User: The target is a DUF306 domain-containing protein from Bacteroidota.

Target sequence: MKQRNNYLLLVLTIILFASCTNKETRTIAGNWEVLTVNDLSSFEYPADFFINLETMKIVGFSGCNRFFGSIKTLDNSLVFDKMGGTRKACPDMTSENLFLMAMQEVKSFSFNNENLQLLNENNEVLITLKSIAEEEEEE

Starting minibinder: SDEMMEKVMQMFQQMQNMGPEEQNQMFQKIMRMMSEDGDFDAERYGYDDDDDYYQYYFYDPEKGQRYYLPAPQ

The predicted pose of the binder on its target:
């Protein structure tokens, strides 16, 4: 009698573990707009970029200038590797410089609800991003 | 792959011997190579500036190499 109750509890526990396969299939691929860089949250020209995980490339707009780069990612690790772009001067370069400096410190990412967070080596948030609508182009 | 980024580095080195119009054309070609299925052209992001102060950079953190065009004084 008592063994049957323990057996039922073990079966329920196993079913609960099997039911915990909730798949978070969110991806860092696609189009992203910068919401924050460290403590800065107000931008006249927010940075935005596109991540292509098939080629491991990033292209975008850093506020004043265009930029491109390569990425390395495994699981939740993310590093922006080689980067290049234009260096045109604009009246306010502060937000672009902060963005580009923060990008060089990114070591990982996490999702917070619908936002993507890029983190430094101490798991502190450097950049917060929102997804923007993707365009599916017929080839 | 790293092969594409090596080509990009060579294109930056070639740009050192180009005038401003050719540099702009080469940079646009690089951006198209990097955005194979993206739509990041200069017209969409507001780049129509023929500014004489137009400059470019390329940074390779693994090799500790930085390229500036034009080169710093």
């Amino acid at each position: 009698m008592k063994q049957r109750n323990n057996y039922l509890l073990l079966v329920l526990t196993i079913i609960l573990f099997a039911s915990c396969t909730n798949k978070e299939t969110r991806t860092i691929a696609g189009n992203w707009e910068v919401l924050t860089v460290n403590d800065l949250s107000s931008f006249e020209y927010p940075a935005d970029f596109f991540i292509n995980l098939e080629t491991m490339k990033i292209v975008g707009f850093s506020g004043c200038n265009r930029f491109f780069g390569s990425i390395k990612t495994l699981d939740n690790s993310l590093v922006f590797d080689k980067m290049g772009g234009t260096r045109k001067a604009c009246p306010d370069m502060t937000s672009e410089n902060l963005f580009l400096m923060a990008m060089q410190e990114v070591k990982s990412f996490s999702f917070n609800n619908e936002n993507l967070q890029l983190l430094n080596e101490n798991n502190e948030v450097l950049i917060t991003l929102k997804s923007i609508a993707e365009e599916e182009e017929e080839e | 792959s790293d092969e594409m980024m090596e080509k990009v580095m060579q294109m930056f080195q070639q740009m050192q011997n180009m005038g401003p119009e050719e540099q702009n054309q080469m940079f646009q070609k690089i951006m198209r190579m990097m955005s194979e299925d993206g739509d990041f052209d200069a017209e969409r992001y507001g780049y129509d500036d023929d500014d004489d102060y137009y400059q470019y950079y390329f940074y390779d953190p693994e090799k500790g190499q930085r390229y500036y065009l034009p080169a710093p004084q």

Reply: Every structure and every effect on binding described here comes from computation, not experiment.

User: The first mutant changes the binder's Phe40 to Leu, Gln55 to Arg, Tyr56 to Ile and Tyr68 to His. On the target, Phe40 touches Phe50 and Val59, Tyr56 touches Thr86, and Gln55 and Tyr68 meet Arg87. What happens?

Reply: Predicted affinity is far lower, with no reliable binding pose. Arg55 may repel the target's Arg87, and shrinking the aromatic residues may cost packing. The starting design remains the incumbent, the best so far.

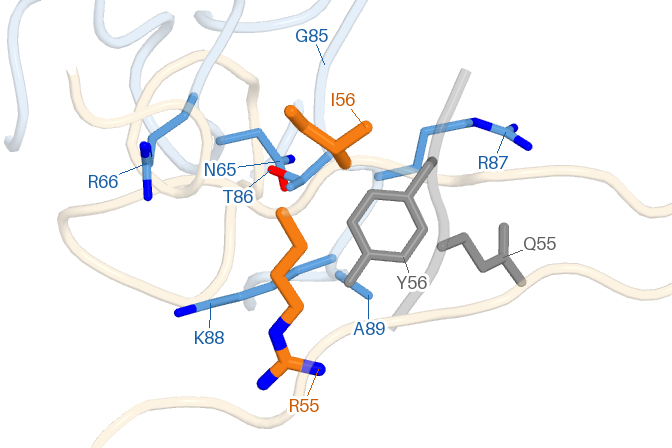
Binder Gln55 to Arg and Tyr56 to Ile near target Thr86 and Arg87, with old side chains gray, new ones orange and target residues blue. These views use one predicted model apiece and draw its polar contacts as dashes; the text goes by what most predictions agree on, which may be fewer bonds.

User: Next are Met34 to Tyr, Asp37 to Val, Tyr47 to Val and Glu62 to Arg. Helical Met34 lies against target Lys57, Phe68 and Gly69, while in the loops Asp37 hydrogen-bonds target Asn52, Tyr47 grazes target Arg66 and Glu62 pairs with target Lys72.

Reply: This is predicted to weaken binding greatly. Tyr34 adds target Val59, Val37 bonds to target Asn52 through backbone, and Val47 makes no lasting contact. Arg62 pairs with target Asp81 but faces the like-charged Lys72. That repulsion or the bulk of Tyr34 may be responsible.

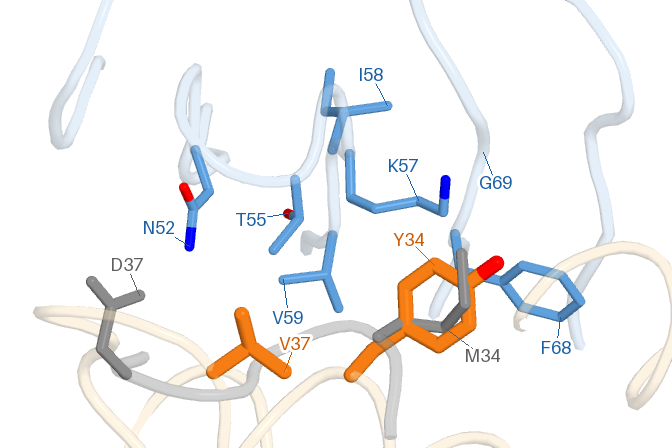
Binder Met34 to Tyr and Asp37 to Val near target Asn52, Lys57 and Phe68.

User: What about Ser35 to Ala, Gln55 to Glu and Arg66 to Gln? Ser35 brushes target Val59, Gln55 hydrogen-bonds target Arg87, and the binder's Arg66 has no steady partner.

Reply: Predicted affinity is essentially unchanged, and the incumbent stays. Ala35 and Gln66 make no stable contact. Glu55 loses a hydrogen bond to target Arg87 but keeps the backbone pairing, which may matter more.

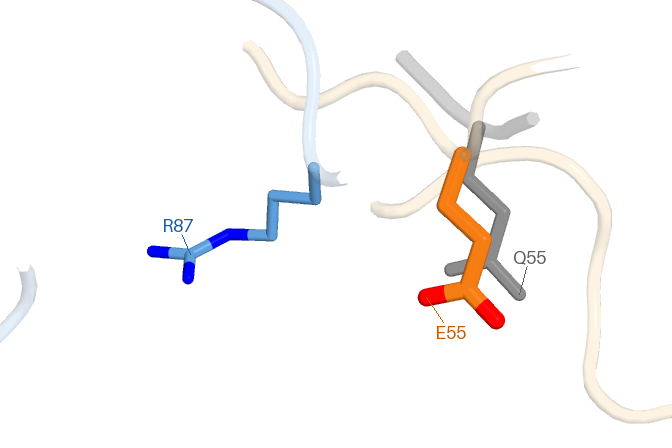
Binder Gln55 to Glu beside target Arg87.

User: And Glu36 to Lys, Phe40 to Tyr and Asp60 to Asn? Glu36 skims target Thr55, Phe40 covers target Phe50 and Val59, and Asp60 pairs with target Lys82 near the acidic Asp81.

Reply: Predicted binding holds about level, so none is kept. Lys36 forms a salt bridge with target Glu54, and Tyr40 retains the old ring's contacts. Asn60 sheds both an attraction and a repulsion, which may cancel.

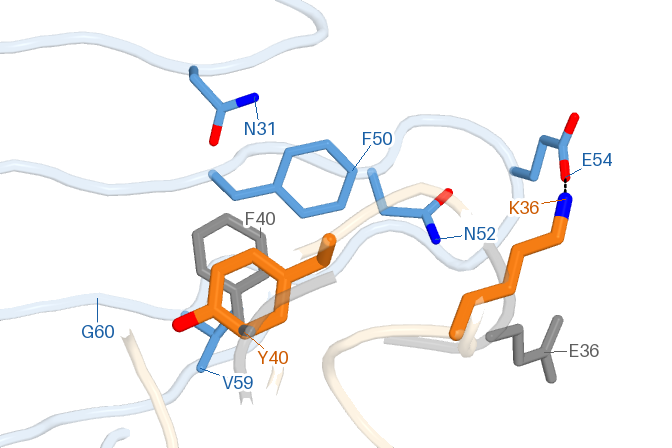
Binder Phe40 to Tyr and Glu36 to Lys near target Phe50, Glu54 and Val59.

User: Consider Ile30 to Tyr, Glu36 to Thr, Asp37 to Ala and Asp49 to Trp. Ile30 rests on target Phe68, Glu36 grazes target Thr55, Asp37 bonds to target Asn52, and Asp49 has no regular partner.

Reply: The set is predicted to diminish binding sharply, and the binder cannot be placed with confidence. Tyr30 might crowd target Phe68, though its effect is not isolated.

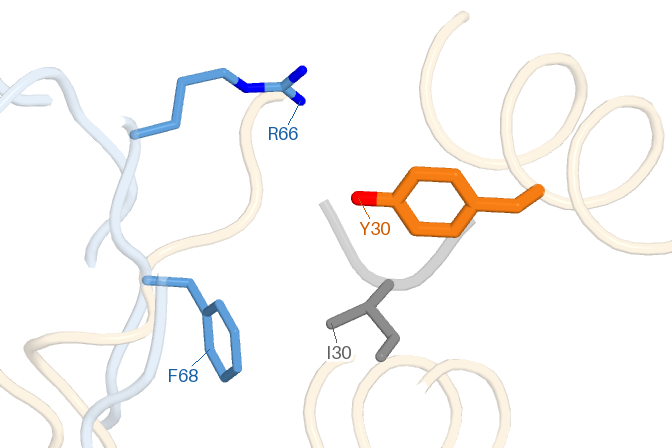
Binder Ile30 to Tyr near target Arg66 and Phe68.

User: How do Phe40 to Tyr, Tyr54 to Phe and Tyr56 to Met fare? Phe40 meets target Phe50 and Val59, both tyrosines touch target Thr86, and Tyr54 also reaches target Lys88.

Reply: Predicted affinity is lower. Tyr40 keeps its partners, but Phe54 loses target Lys88 and Met56, on the first strand, only skims target Gly85 to Arg87. Since Tyr40 appeared in a neutral mutant, looser packing at 54 and 56 is the likelier cause.

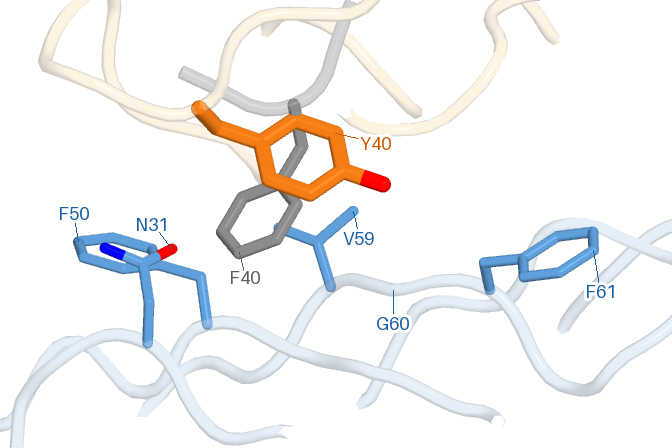
Binder Phe40 to Tyr near target Phe50 and Val59.

User: Now take Met31 to Gln, Met34 to Ser and Glu62 to Pro. Both methionines reach from the second helix to target Phe68, and Glu62 pairs with target Lys72.

Reply: These are predicted to weaken binding severely, leaving the pose uncertain. Polar side chains probably cover the target's hydrophobic ring poorly, and proline cannot form a salt bridge.

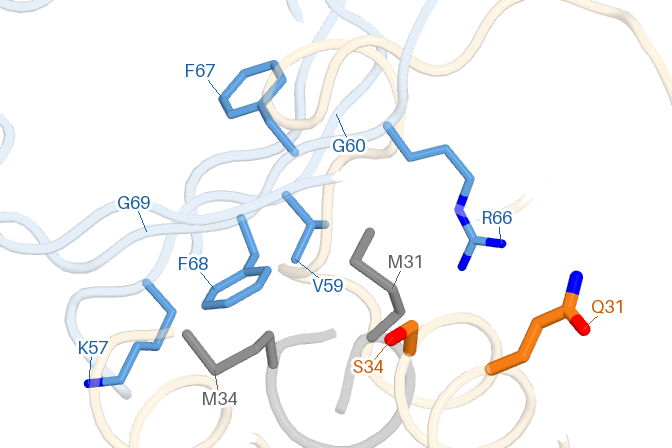
Binder Met34 to Ser and Met31 to Gln near target Phe67 and Phe68.

User: What of Asp37 to Arg, Gly38 to Asn and Glu62 to Asp? Asp37 bonds to target Asn52, Gly38 brushes target Phe50, and Glu62 pairs with target Lys72.

Reply: Predicted affinity hardly moves, and the incumbent stands. Arg37 finds target Glu134, Asn38 has no lasting contact, and Asp62 pairs with target Lys72 and Lys82. Keeping an acid near those lysines may explain the tolerance.

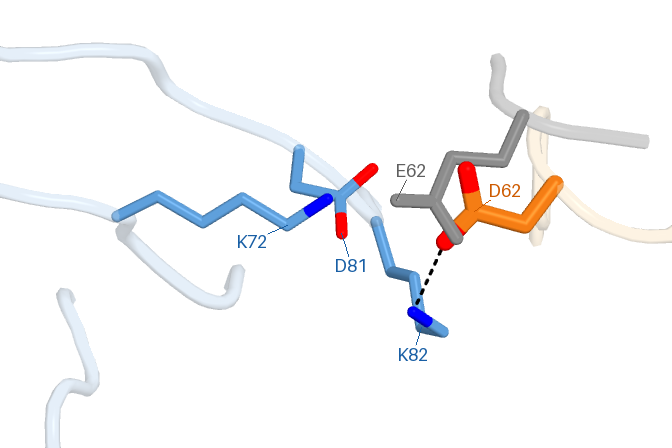
Binder Glu62 to Asp among target Lys72, Asp81 and Lys82.

User: Try Ser35 to Ala, Glu36 to Gly and Asp39 to Lys, around the end of the second helix. Ser35 and Glu36 lightly touch target Val59 and Thr55 respectively, and Asp39 has no steady partner.

Reply: This is predicted to strengthen binding, and the mutant becomes the incumbent. Ala35 settles against target Phe50 and Val59 and makes a backbone hydrogen bond to Asn52, which Gly36 grazes. Lys39 lies on target Phe50. Ala35 made no such contacts earlier, so its new neighbors may let the helix end sit closer.

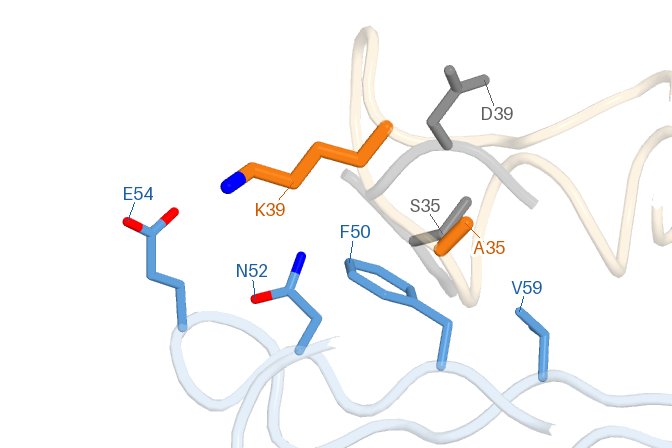
Binder Asp39 to Lys and Ser35 to Ala near target Phe50, Asn52 and Val59.

User: On that incumbent come Tyr54 to Lys, Gln55 to Lys and Phe58 to Gly. The first two pair with the backbone of target Arg87, and Phe58 contacts target Phe68 and Lys82.

Reply: Predicted affinity is much lower, with no dependable pose. The lysines may be repelled by target Arg87 and Lys88, while glycine removes a ring and could loosen the strand.

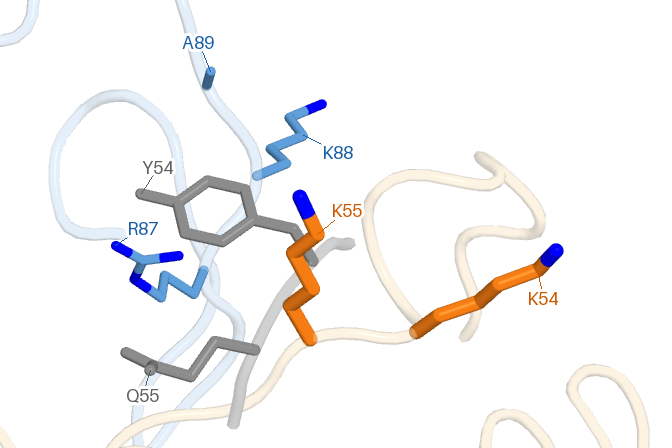
Binder Gln55 to Lys and Tyr54 to Lys near target Arg87 and Lys88.

User: Next come Asp48 to Tyr, Tyr59 to Asn, Asp60 to Gln and Pro61 to Tyr. The binder's Asp48 grazes target Arg66, Tyr59 meets target Met83 and Gln104, and Asp60 and Pro61 rest against target Lys82.

Reply: They are predicted to diminish binding. Tyr48 finds no stable partner, Asn59 keeps the backbone bond to target Met83 but loses Gln104, and Gln60 and Tyr61 only skim target Lys82. Backbone pairing apparently needs support from side-chain packing.

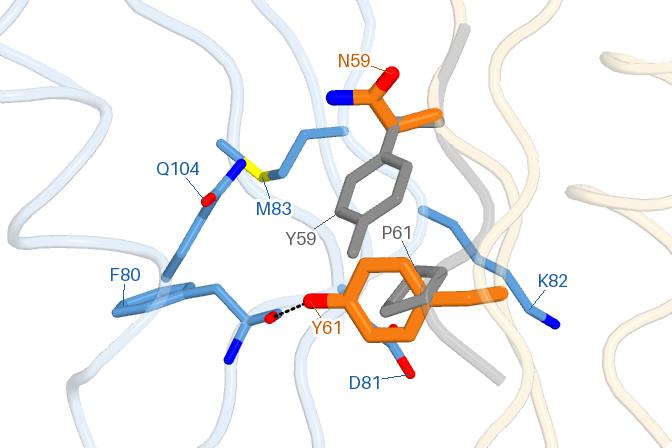
Binder Tyr59 to Asn and Pro61 to Tyr near target Lys82, Met83 and Gln104.

User: What about Phe27 to Ala, Arg44 to Asn, Tyr53 to Ala and Tyr68 to Leu? On the target, Phe27 spans Arg66, Phe68, Gly85 and Thr86, Arg44 pairs with Asp48, Tyr53 touches Thr86 and Lys88, and Tyr68 brushes Arg87.

Reply: Predicted affinity is far lower, and no trustworthy pose emerges. Alanine probably leaves a gap where Phe27 sat, though the other substitutions could contribute.

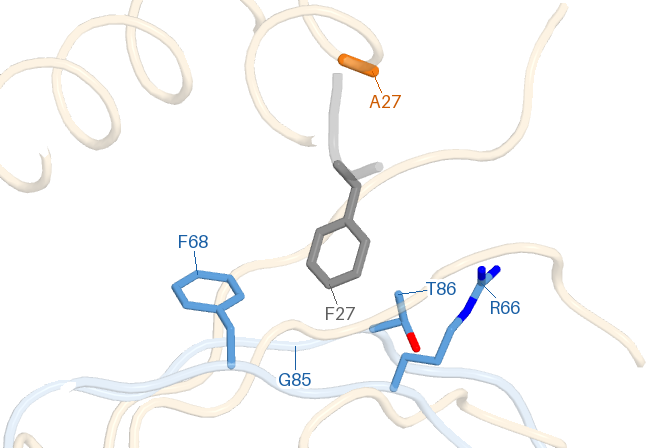
Binder Phe27 to Ala near target Arg66, Phe68, Gly85 and Thr86.

User: And Val8 to Lys, Ile30 to Val, Ala35 to Arg and Tyr53 to Trp? Val8 and Ile30 touch target Phe68, Ala35 sits against target Phe50 and Val59, and Tyr53 meets target Thr86 and Lys88.

Reply: This mutant is predicted to weaken binding markedly, and its placement is unreliable. Long, charged side chains at 8 and 35 plausibly clash with these hydrophobic surfaces.

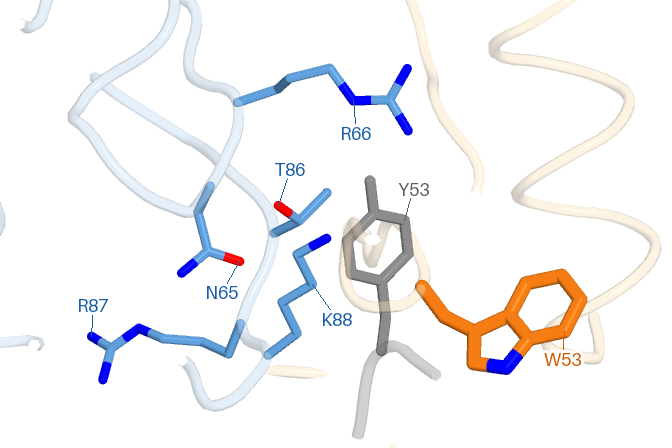
Binder Tyr53 to Trp near target Thr86, Arg87 and Lys88.

User: Consider Met34 to Leu, Glu43 to Asp and Asp49 to Pro. Met34 touches target Lys57, Val59 and Phe68 and has a backbone bond to Thr55. The two loop acids have no steady partners.

Reply: The trio is predicted to boost binding and is carried forward. Leu34 keeps those contacts except target Val59, while Asp43 and Pro49 remain unengaged. Elsewhere, binder Asp2 gains target Ser70 and Lys82. Leucine may fit better, or proline may stiffen the loop, but neither is isolated.

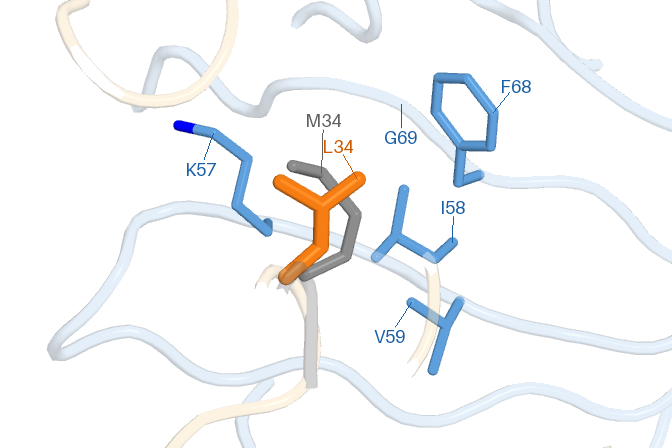
Binder Met34 to Leu near target Lys57, Val59 and Phe68.

User: Now Lys39 to Arg, Tyr54 to Gln and Tyr57 to His. Lys39 lies on target Phe50, Tyr54 meets target Arg87 and Lys88, and Tyr57 runs along target Gly84 to Arg87, backbone-bonded to Gly85.

Reply: Predicted affinity is substantially lower, without a credible pose. The smaller, more polar replacements for the tyrosines may cover this stretch of the target poorly.

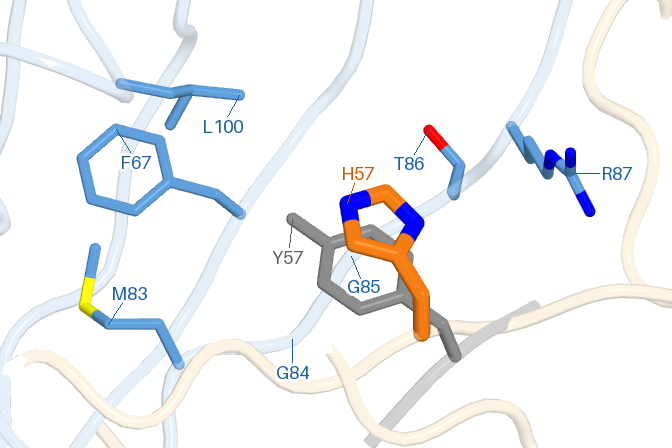
Binder Tyr57 to His beside target Gly84, Gly85, Thr86 and Arg87.

User: What of Glu6 to Asp, Gln13 to Glu, Asp52 to Pro and Gln55 to Glu? The first two, in the first helix, lack steady partners, Asp52 grazes target Lys88, and Gln55 hydrogen-bonds target Arg87.

Reply: Predicted affinity is higher, making this the incumbent. Asp6 and Glu13 stay unengaged, Pro52 still grazes target Lys88, and Glu55 keeps the backbone pairing but loses the other hydrogen bond. The contacts do not explain the gain, and Glu55 was also in a neutral mutant. Proline may steady the loop.

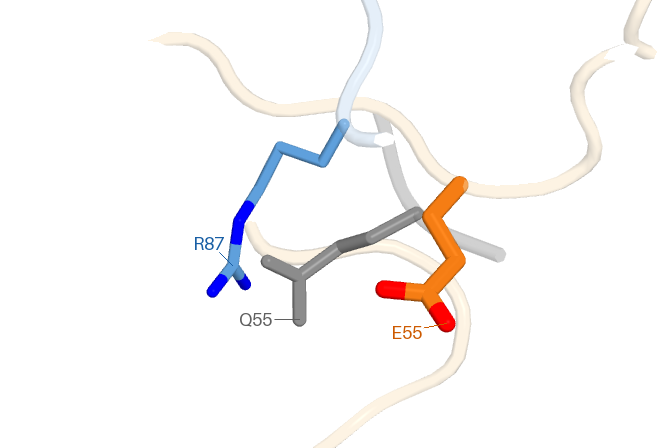
Binder Gln55 to Glu next to target Arg87.

User: How about Asp2 to Thr, Phe12 to Ala, Asp51 to Tyr and Pro52 to Phe? Asp2 engages target Lys57 and Ser70, Phe12 touches target Phe68, Asp51 pairs with target Lys88, and Pro52 brushes that lysine.

Reply: These are predicted to diminish binding greatly. The pose shifts, none of the new residues holds a contact, and binder Met4 and Met5 lose partners. Removing salt bridges and a ring probably loosens the binder's hold.

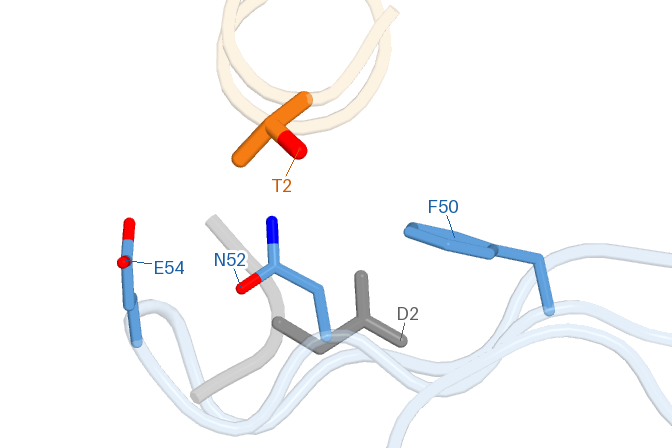
Binder Asp2 to Thr, shown with target Phe50, Asn52 and Glu54.

User: Which design comes out best, and what does this target want?

Reply: The best is the incumbent that gained Asp6, Glu13, Pro52 and Glu55, on top of Leu34, Ala35, Gly36, Lys39, Asp43 and Pro49. Its modelled interface is confident, and its predicted affinity is far higher than the starting design's.

Final sequence: SDEMMDKVMQMFEQMQNMGPEEQNQMFQKIMRMLAGDGKFDADRYGYDPDDPYYEYYFYDPEKGQRYYLPAPQ

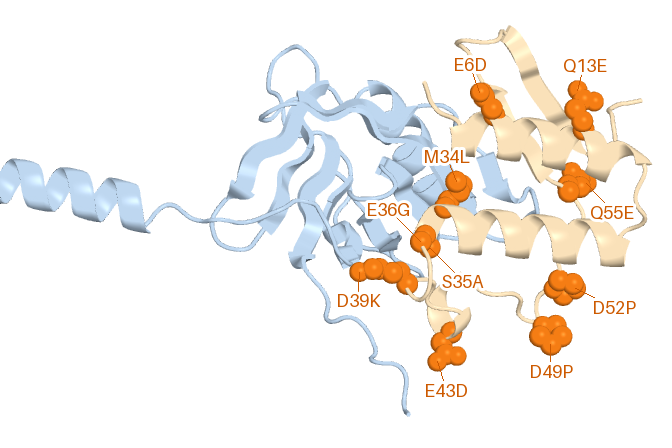
The whole final complex, with the target pale blue, the binder pale orange and side chains that differ from the start as orange spheres.

Because substitutions came in groups, the lessons for single positions are inferences. The predictions favor a hydrophobic cluster around target Phe68, supplied by binder Met5, Val8, Phe12, Phe27, Ile30, Met31, Leu34 and Phe58. Beside it, a small residue at binder position 35 suits target Val59 and Asn52, with binder Lys39 lying on target Phe50.

They also favor backbone pairing of binder residues 55, 57 and 59 with target Arg87, Gly85 and Met83, supported by tyrosines at 53, 54, 56, 57 and 59. Around the rim, binder acids at 2, 51 and 62 complement target Lys57, Lys88 and Lys82, while binder Arg44 and Tyr45 engage target Asp48.

The predictions argue against shrinking the aromatic residues, putting polar or much bulkier side chains into the hydrophobic cluster, and placing positive charge at binder positions 54, 55 or 62, near the target's own basic residues.